The target was the flagellar protein FliT from Limisphaerales, or possibly one domain of it.

Target sequence: MTAIVDVEDFLRQWRDTTLVERQAIEAGQWDTVAACQERKEDWMRNWPVGDFDFTTAPREIRNLMEEIVALERQNYDQLTVGLENTRQQLEAIGQSRQHLRQLRRAYGGERSPAWESWS

Starting nanobody (VHH), numbered sequentially along the chain: EVQLQASGGGLVQAGGSLRLSCAASGSIAIFNAYAWYRQSPGKERELVAKSNGKTPYYADSVKGRFTISNDAAKNTVDLQMNSLKPEDTAVYYCNAGVISFRRGLLSFENVWGQGTQVTVSS

The predicted pose of the binder on its target:
């Protein structure tokens, strides 16, 4: 069931996906970030390069592996900051929603904001 | 940080069988080069078997009795030990190159597992 794929091409696809993910993190495009992570998880589950031995890989392959690891760490750090900023924004919105619920009870209206599903 | 956990050891009579397993910590891991070693009291640690999924190597003392494999369904590296002899009594250790990915944290590491005791009685 394992397909044999050119290792360099696979690693470049991983790197390119990680670069797309970086842009998505910076832009707050969380659906794109999730899609990038799912693609990488699918690759781990259906490992495309068979039994290639990365411990004895040529220099070019090892350099690409190191580049990918560094990019992944950078994205992880940026994502952690982005999620904390989003949590703080949602807390501020939650306080505003308490006021709206009090007003709704007093005056009899009910509204459901579309963005409430983000949490 | 990836850690390997070896299991499946125990006490068995000569002629019996055991299956050792070595699992990586974390949810997604790939084993690309893996080996089993053993160490008896008063002796140096010796290579028992190794593989990269294609061409396994076995020490002369275990050829035809032991089989090294990677169980993709369980995500383990296994050592099937058949026709066990008292001289197979030892602590068995796994060693592997492990690729792991967890929520954006990718790693490539060579890792040793903790040992599991195999005791073969006559």
């Amino acid at each position: 069931m394992t397909a044999i794929v050119d290792v360099e091409d696979f690693l470049r696809q991983w790197r390119d996906t990680t670069l797309v993910e970086r842009q998505a993190i910076e832009a707050g495009q969380w659906d794109t970030v999730a899609a990038c992570q799912e693609r990488k998880e699918d690759w781990m589950r259906n490992w495309p390069v068979g039994d290639f031995d990365f411990t004895t890989a040529p220099r070019e392959i090892r350099n690409l592996m190191e580049e990918i690891v560094a990019l992944e760490r950078q994205n992880y750090d940026q994502l952690t900051v982005g999620l904390e900023n989003t949590r703080q924004q949602l807390e501020a919105i939650g306080q505003s929603r308490q006021h709206l619920r009090q007003l709704r009870r007093a005056y009899g209206g009910e509204r459901s904001p579309a963005w409430e599903s983000w949490s | 940080e990836v850690q390997l956990q070896a299991s499946g050891g125990g006490l068995v009579q000569a002629g019996g069988s055991l299956r050792l397993s070595c699992a990586a910590s974390g949810s997604i891991a790939i084993f690309n080069a893996y080996a089993w070693y053993r160490q008896s009291p008063g002796k140096e640690r010796e290579l028992v078997a190794k593989s990269n999924g294609k061409t396994p190597y076995y020490a002369d003392s275990v050829k035809g009795r032991f089989t090294i494999s990677n169980d993709a369904a369980k995500n383990t590296v296994d050592l099937q030990m058949n026709s066990l002899k008292p001289e197979d009594t030892a602590v068995y250790y796994c060693n592997a190159g492990v690729i792991s990915f967890r929520r954006g944290l990718l790693s490539f590491e060579n890792v040793w597992g903790q040992g599991t005791q195999v005791t073969v009685s006559s």

All structures and binding effects described here were predicted by computer, not measured in a laboratory.

## Design 1

When I30L + F108I was assessed, it was predicted to bind far less strongly than the starting nanobody. The binder's I30 (CDR1) had rested against target M44 and W47, and its F108 (CDR3) against target F54, M65 and V69. The variant could not be placed reliably, so either change may have disturbed these hydrophobic contacts.

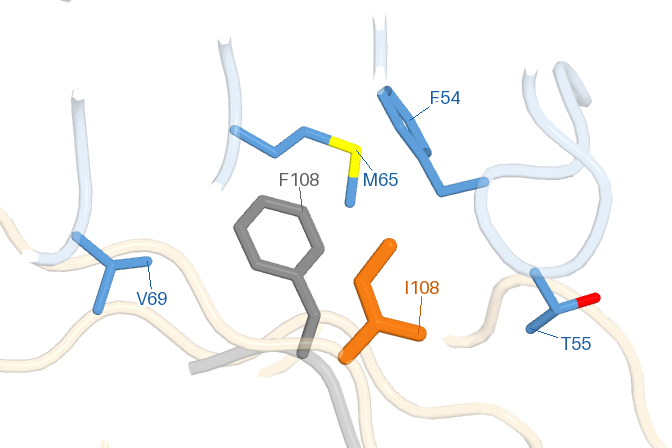
F108I near target F54, M65 and V69, overlaid on the earlier pose, with the old side chain gray, the new one orange and target residues blue. These views use one predicted model apiece and draw its polar contacts as dashes; a bond that most other predictions lack is treated as absent in the text.

## Design 2

The A33N + K54R variant engaged the modelled target more strongly than the starting nanobody did, and became the working design. In CDR2, arginine preserved lysine's salt bridge to target D51, while position 33 in CDR1 still only grazed target D53 and T55. The binder's L105 lost contact with target Y76, and the contacts left the gain unexplained.

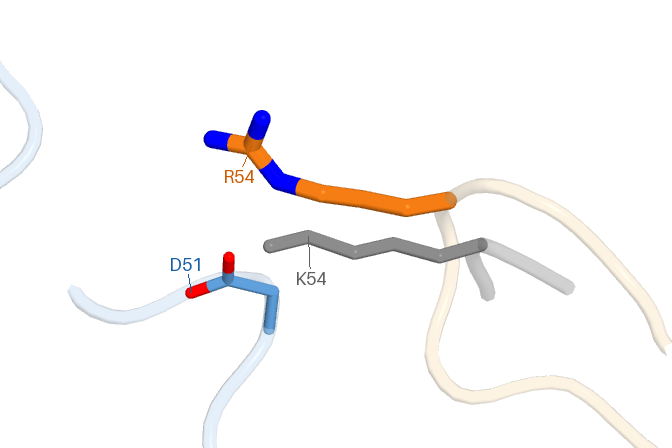
K54R beside target D51.

## Design 3

Predicted binding of I28M + N33V was severely impaired. In CDR1, M28 reached target E41 as well as M44, and V33 settled against target D53. However, the binder shifted, losing hydrogen bonds from its N32 to the target F54 backbone and from its L106 backbone to target E72. The added packing probably could not make up for them.

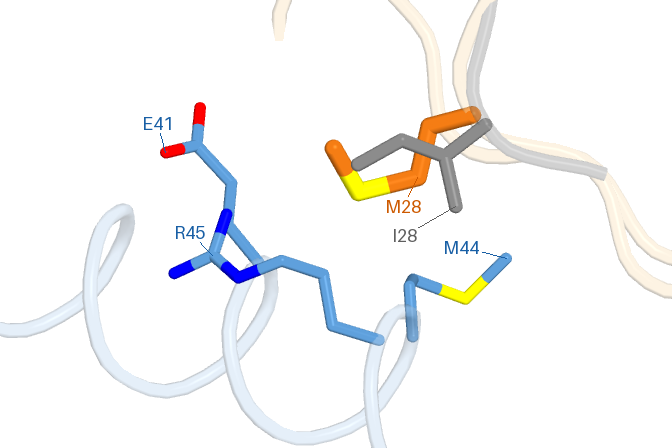
I28M with target E41, M44 and R45.

## Design 4

G104A + N110F, both in CDR3, was predicted to bind much less strongly than the working design. The binder's G104 had brushed target Q37 and E72, while N110 had no stable contact. No dependable pose emerged. Glycine permits backbone turns that other residues resist, which may have mattered here.

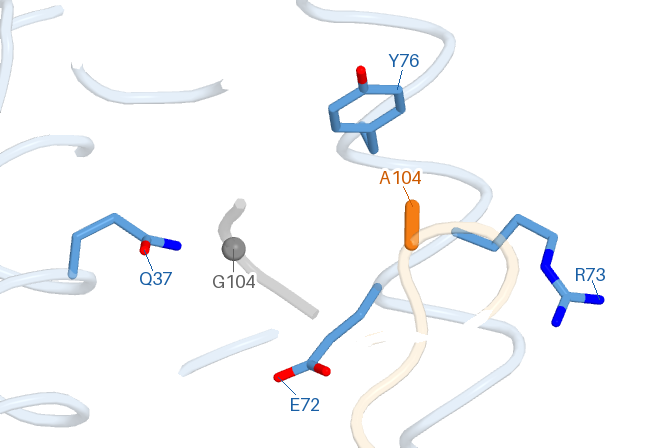
G104A near target Q37, E72, R73 and Y76, overlaid on the earlier pose.

## Design 5

The I99F + R102N variant engaged the target less strongly in the prediction. In CDR3, F99 added target M65 to isoleucine's partners, W47 and F54, while position 102 remained uninvolved. The binder moved and gained packing elsewhere, but its F108 left target M65 and its L106 lost the hydrogen bond to target E72. The larger ring may have crowded out F108.

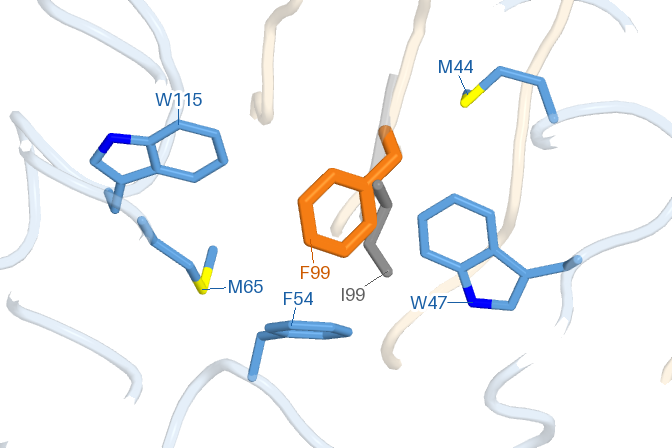
I99F among target M44, W47, F54 and M65.

## Design 6

For G104R + L106I, computed binding was heavily impaired. The binder's L106 (CDR3) had lain against target W14, its backbone hydrogen-bonded to target E72. The variant had no trustworthy pose. Losing glycine or branching the side chain closer to the backbone could each have distorted the loop.

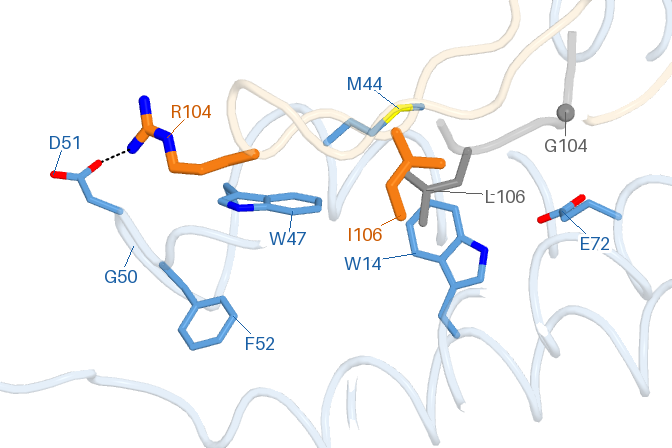
L106I and G104R, shown with target W14, M44, W47, D51 and E72.

## Design 7

G97Y + R102S was predicted to bind more strongly, and became the working design. Glycine at CDR3 position 97 had made no stable contact, whereas tyrosine packed against F54 and T55 in the target's loop. Position 102 stayed out of the interface. Covering an exposed aromatic residue was a plausible source of the gain, although the substitutions were not separated.

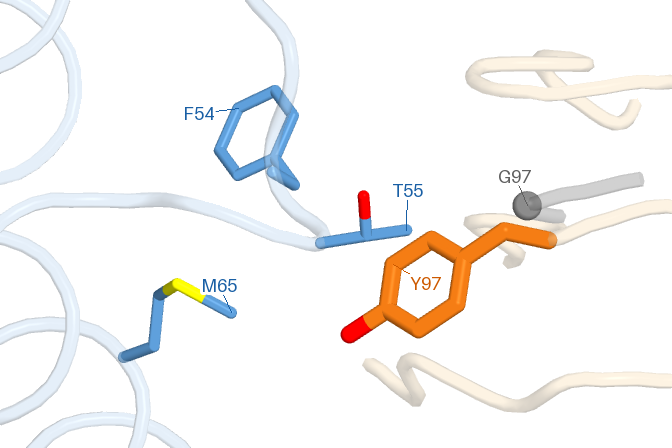
G97Y with target F54, T55 and M65.

## Design 8

The Y97W + L106M variant engaged the modelled target about as strongly as the working design, which was retained. M106 preserved both the packing on target W14 and the backbone bond to target E72, while W97 kept target T55 but lost F54. The binder's F108 traded target V69 for T55, and its N52 gained a hydrogen bond to target D53. These changes apparently balanced out.

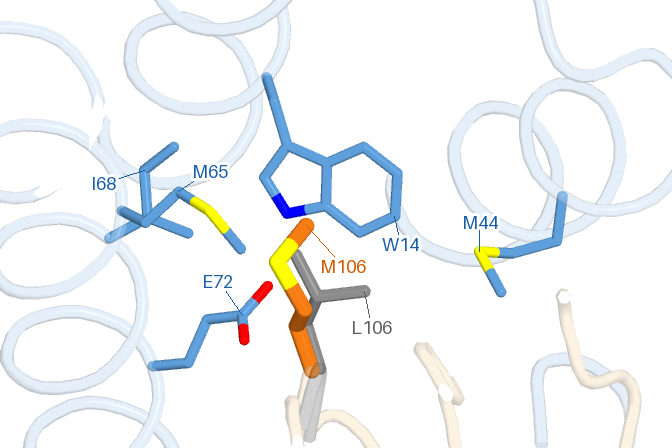
L106M among target W14, M65, I68 and E72.

## Design 9

Predicted binding of N52K + F108I was impaired. Lysine at CDR2 position 52 only skimmed target D53, as asparagine had, and formed no salt bridge. I108 made just glancing contact where phenylalanine had packed against target F54, M65 and V69, and the binder's N32 also lost its packing on target F54. Isoleucine was probably too short to span this patch.

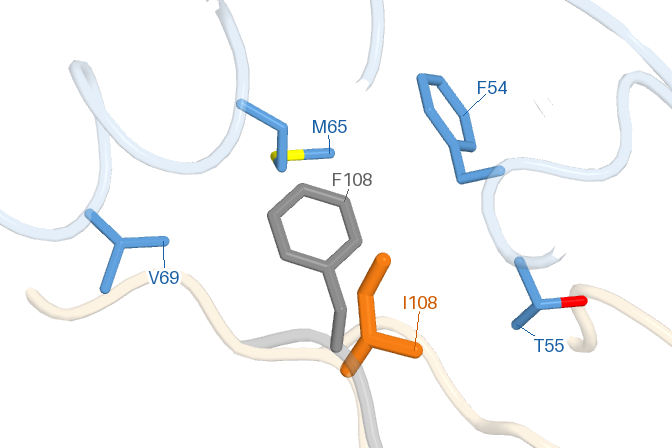
F108I with target F54, T55, M65 and V69.

## Design 10

N33H + F108I was predicted to bind less strongly than the working design. By this stage the binder's N33 hydrogen-bonded to target D53 and T55, which histidine merely brushed. Of phenylalanine's three partners, I108 retained only target M65. The recurring loss of packing suggested that this position needed a broad side chain.

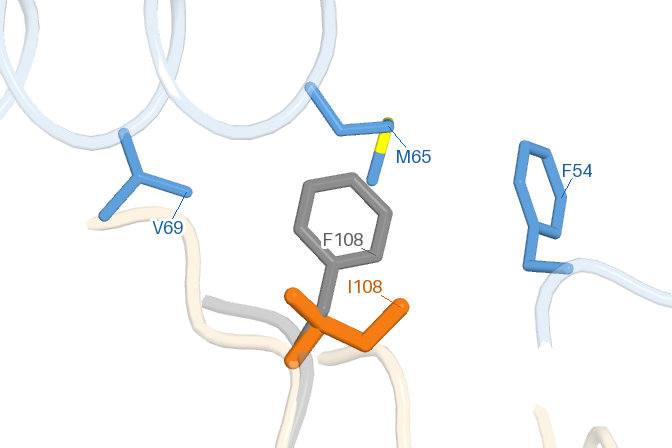
F108I near target F54, M65 and V69, with the old binder overlaid on the new pose.

## Design 11

The F101D + L105S variant was computed to engage the target far less strongly. In CDR3, F101 had nestled among target W14, Q37, K40, E41 and M44, and L105 had covered target E72, R73 and Y76. No credible pose was found. Small polar side chains would cover these helices poorly, and aspartate would bring a negative charge near target E41.

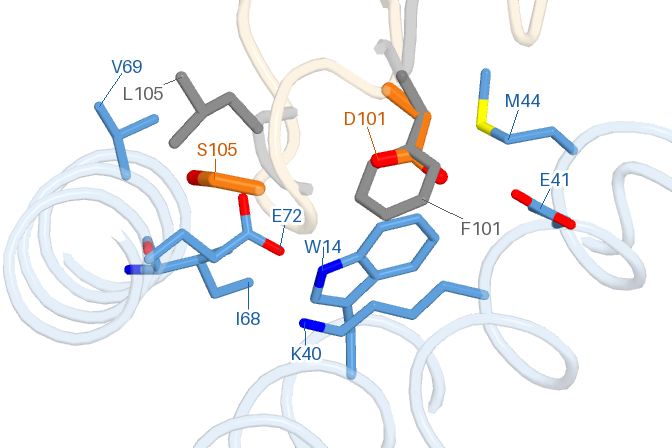
F101D and L105S near target W14, K40, E41, M44 and E72, overlaid on the earlier pose.

## Design 12

With Y97L + L106S, predicted binding was greatly impaired. L97 still packed against target F54 and T55, but S106 touched target V69 instead of W14 and lost the backbone bond to target E72. The binder shifted, and its I28, L105 and F108 each lost a contact. Leucine's bulk at 106 may have held the backbone in position for that bond.

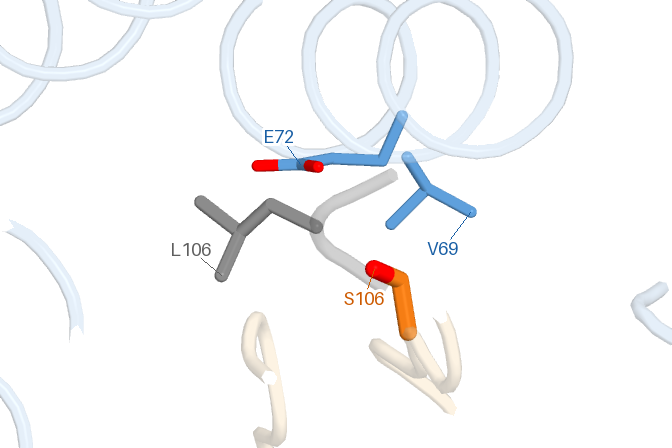
L106S near target V69 and E72, with the old binder overlaid on the new pose.

## Design 13

N32S + N33A was predicted to bind more strongly, and became the working design. In CDR1, S32 kept asparagine's hydrogen bonds to the backbone of target F52 and F54, but no longer packed against D53. Restoring alanine at 33 gave up the bonds to target D53 and T55. The binder's N52 now packed against and hydrogen-bonded to target D53, perhaps because the smaller side chains left it room.

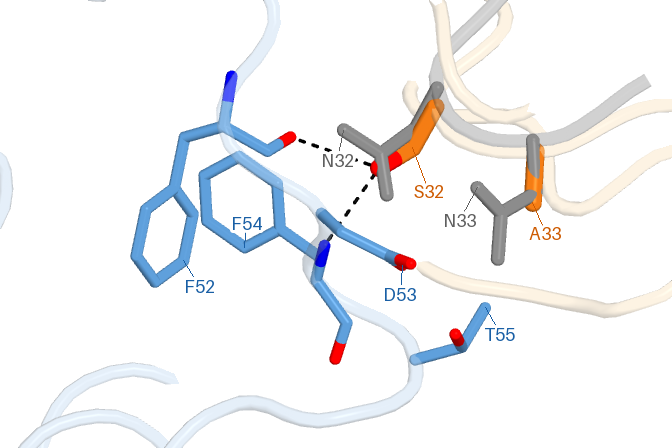
N32S and N33A beside target F52, D53, F54 and T55.

## Design 14

The S32K + F101L variant engaged the modelled target much less strongly. L101 kept phenylalanine's partners, but K32 exchanged serine's bonds to target F52 and F54 for one to the G50 backbone. The binder's N52 lost target D53, although its R54 regained a salt bridge to target D51. Lysine was probably too long for this spot, though the smaller leucine may also have contributed.

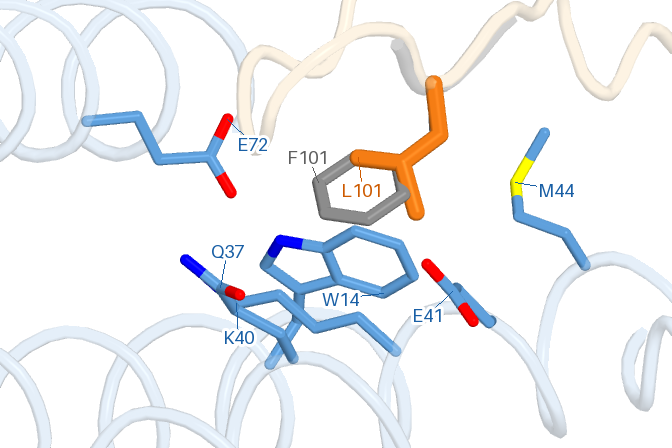
F101L among target W14, K40, E41 and M44.

## Design 15

Computed binding of S100E + L105V was impaired. In CDR3, E100 only grazed target M44, as serine had. The shorter V105 kept target Y76 but no longer reached E72 or R73, a likely cost alongside any effect of the added charge.

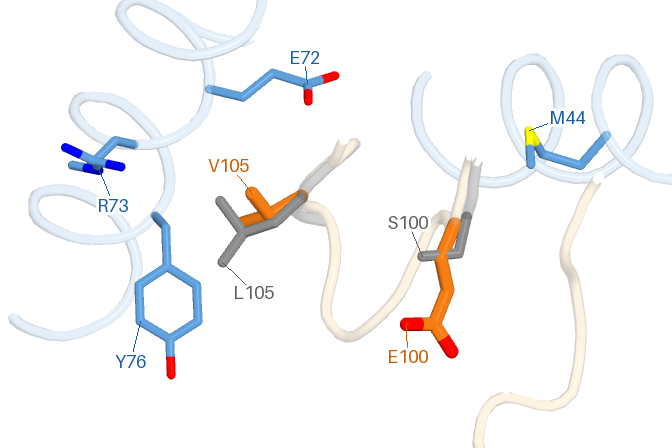
L105V and S100E with target M44, E72, R73 and Y76.

## Design 16

A33D + S100T was predicted to bind far less strongly than the working design. Both positions lost their light contacts, with target D53 and T55 for 33 and target M44 for 100. The binder shifted, and its N52 stopped packing against target D53. Repulsion between the new aspartate and target D53 was one possible cause.

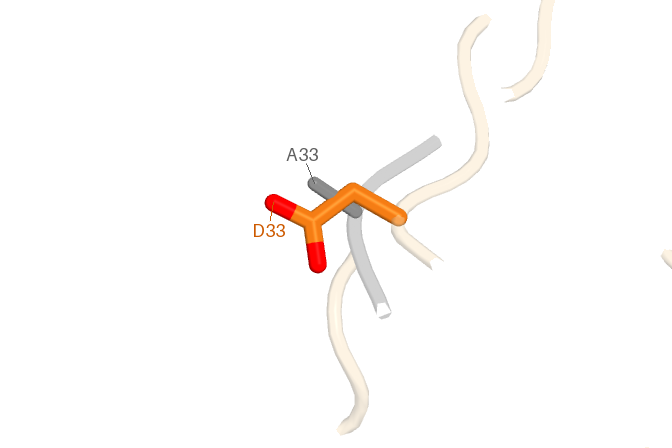
A33D, with the old binder overlaid on the new pose and no target residue close enough to draw.

## Design 17

The L106S + F108W variant was predicted to engage the target much less strongly. The binder's L106 had packed against target W14 and I68, near the patch covered by F108. The variant could not be positioned with confidence. Serine presumably removed hydrophobic support, while tryptophan may have been too bulky.

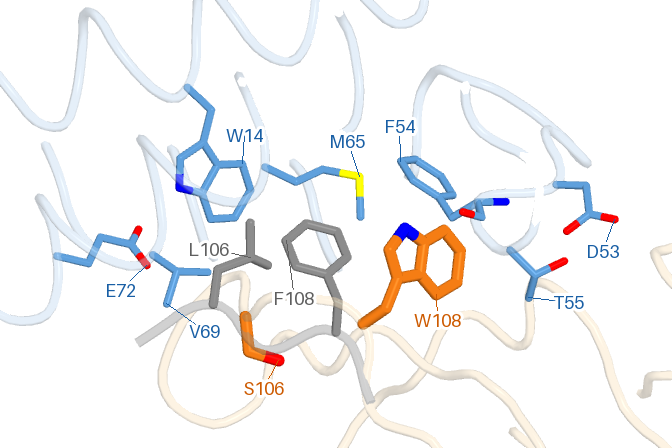
F108W and L106S near target W14, F54, M65, V69 and E72, overlaid on the earlier pose.

## Design 18

For G104D + F108Y, predicted binding was severely impaired, and no reliable pose was available to explain it. Aspartate would have replaced the binder's flexible glycine with a charge near target E72. Tyrosine would have brought a hydroxyl to the nonpolar patch of target F54, M65 and V69.

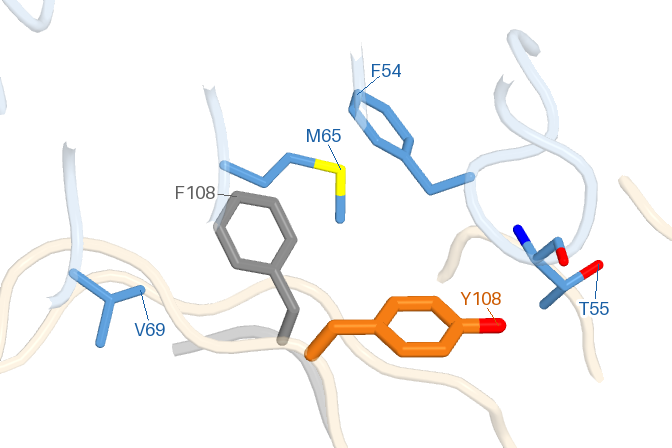
F108Y near target F54, M65 and V69, overlaid on the earlier pose.

## What the target wants

Design 13 was the best overall, with a confidently modelled interface and far stronger predicted binding than the starting nanobody. It carried N32S + K54R + G97Y + R102S, with position 33 back at alanine.

Final sequence: EVQLQASGGGLVQAGGSLRLSCAASGSIAIFSAYAWYRQSPGKERELVAKSNGRTPYYADSVKGRFTISNDAAKNTVDLQMNSLKPEDTAVYYCNAYVISFSRGLLSFENVWGQGTQVTVSS

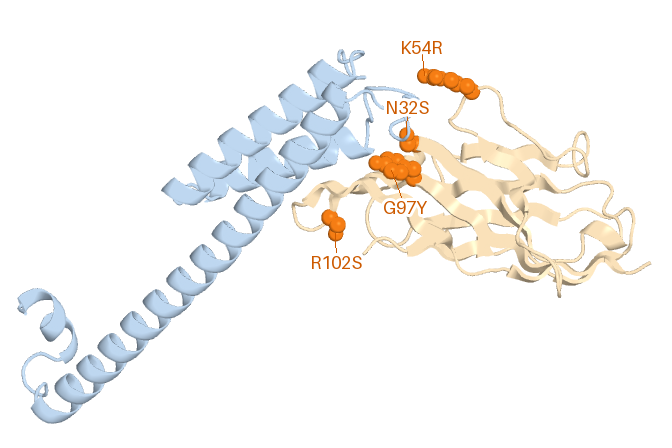
The final complex, with the target pale blue, the binder pale orange and side chains that differ from the start as orange spheres.

Because substitutions came in pairs, preferences at single positions were inferred. The predictions favored a largely hydrophobic CDR3: F101 against target W14, K40, E41 and M44; L105 across target E72, R73 and Y76; and F108 on target F54, M65 and V69. Position 106 suited leucine, or possibly methionine, packing on target W14 with its backbone bonded to target E72. The binder's Y97 and I99 covered target F54, while its I28 and I30 rested on target R45 and W47.

At the target's loop, the predictions favored compact residues: S32 bonding to the target backbone, alanine at 33, and N52 bonding to target D53. The binder's R54 and S102 were carried along without steady contacts in the final model.

The predictions disfavored every variant that replaced the binder's G104 or F108, as well as those with small polar residues at 101, 105 or 106, lysine at 32, or aspartate at 33. Extra packing did not help when the binder shifted and lost its backbone hydrogen bonds.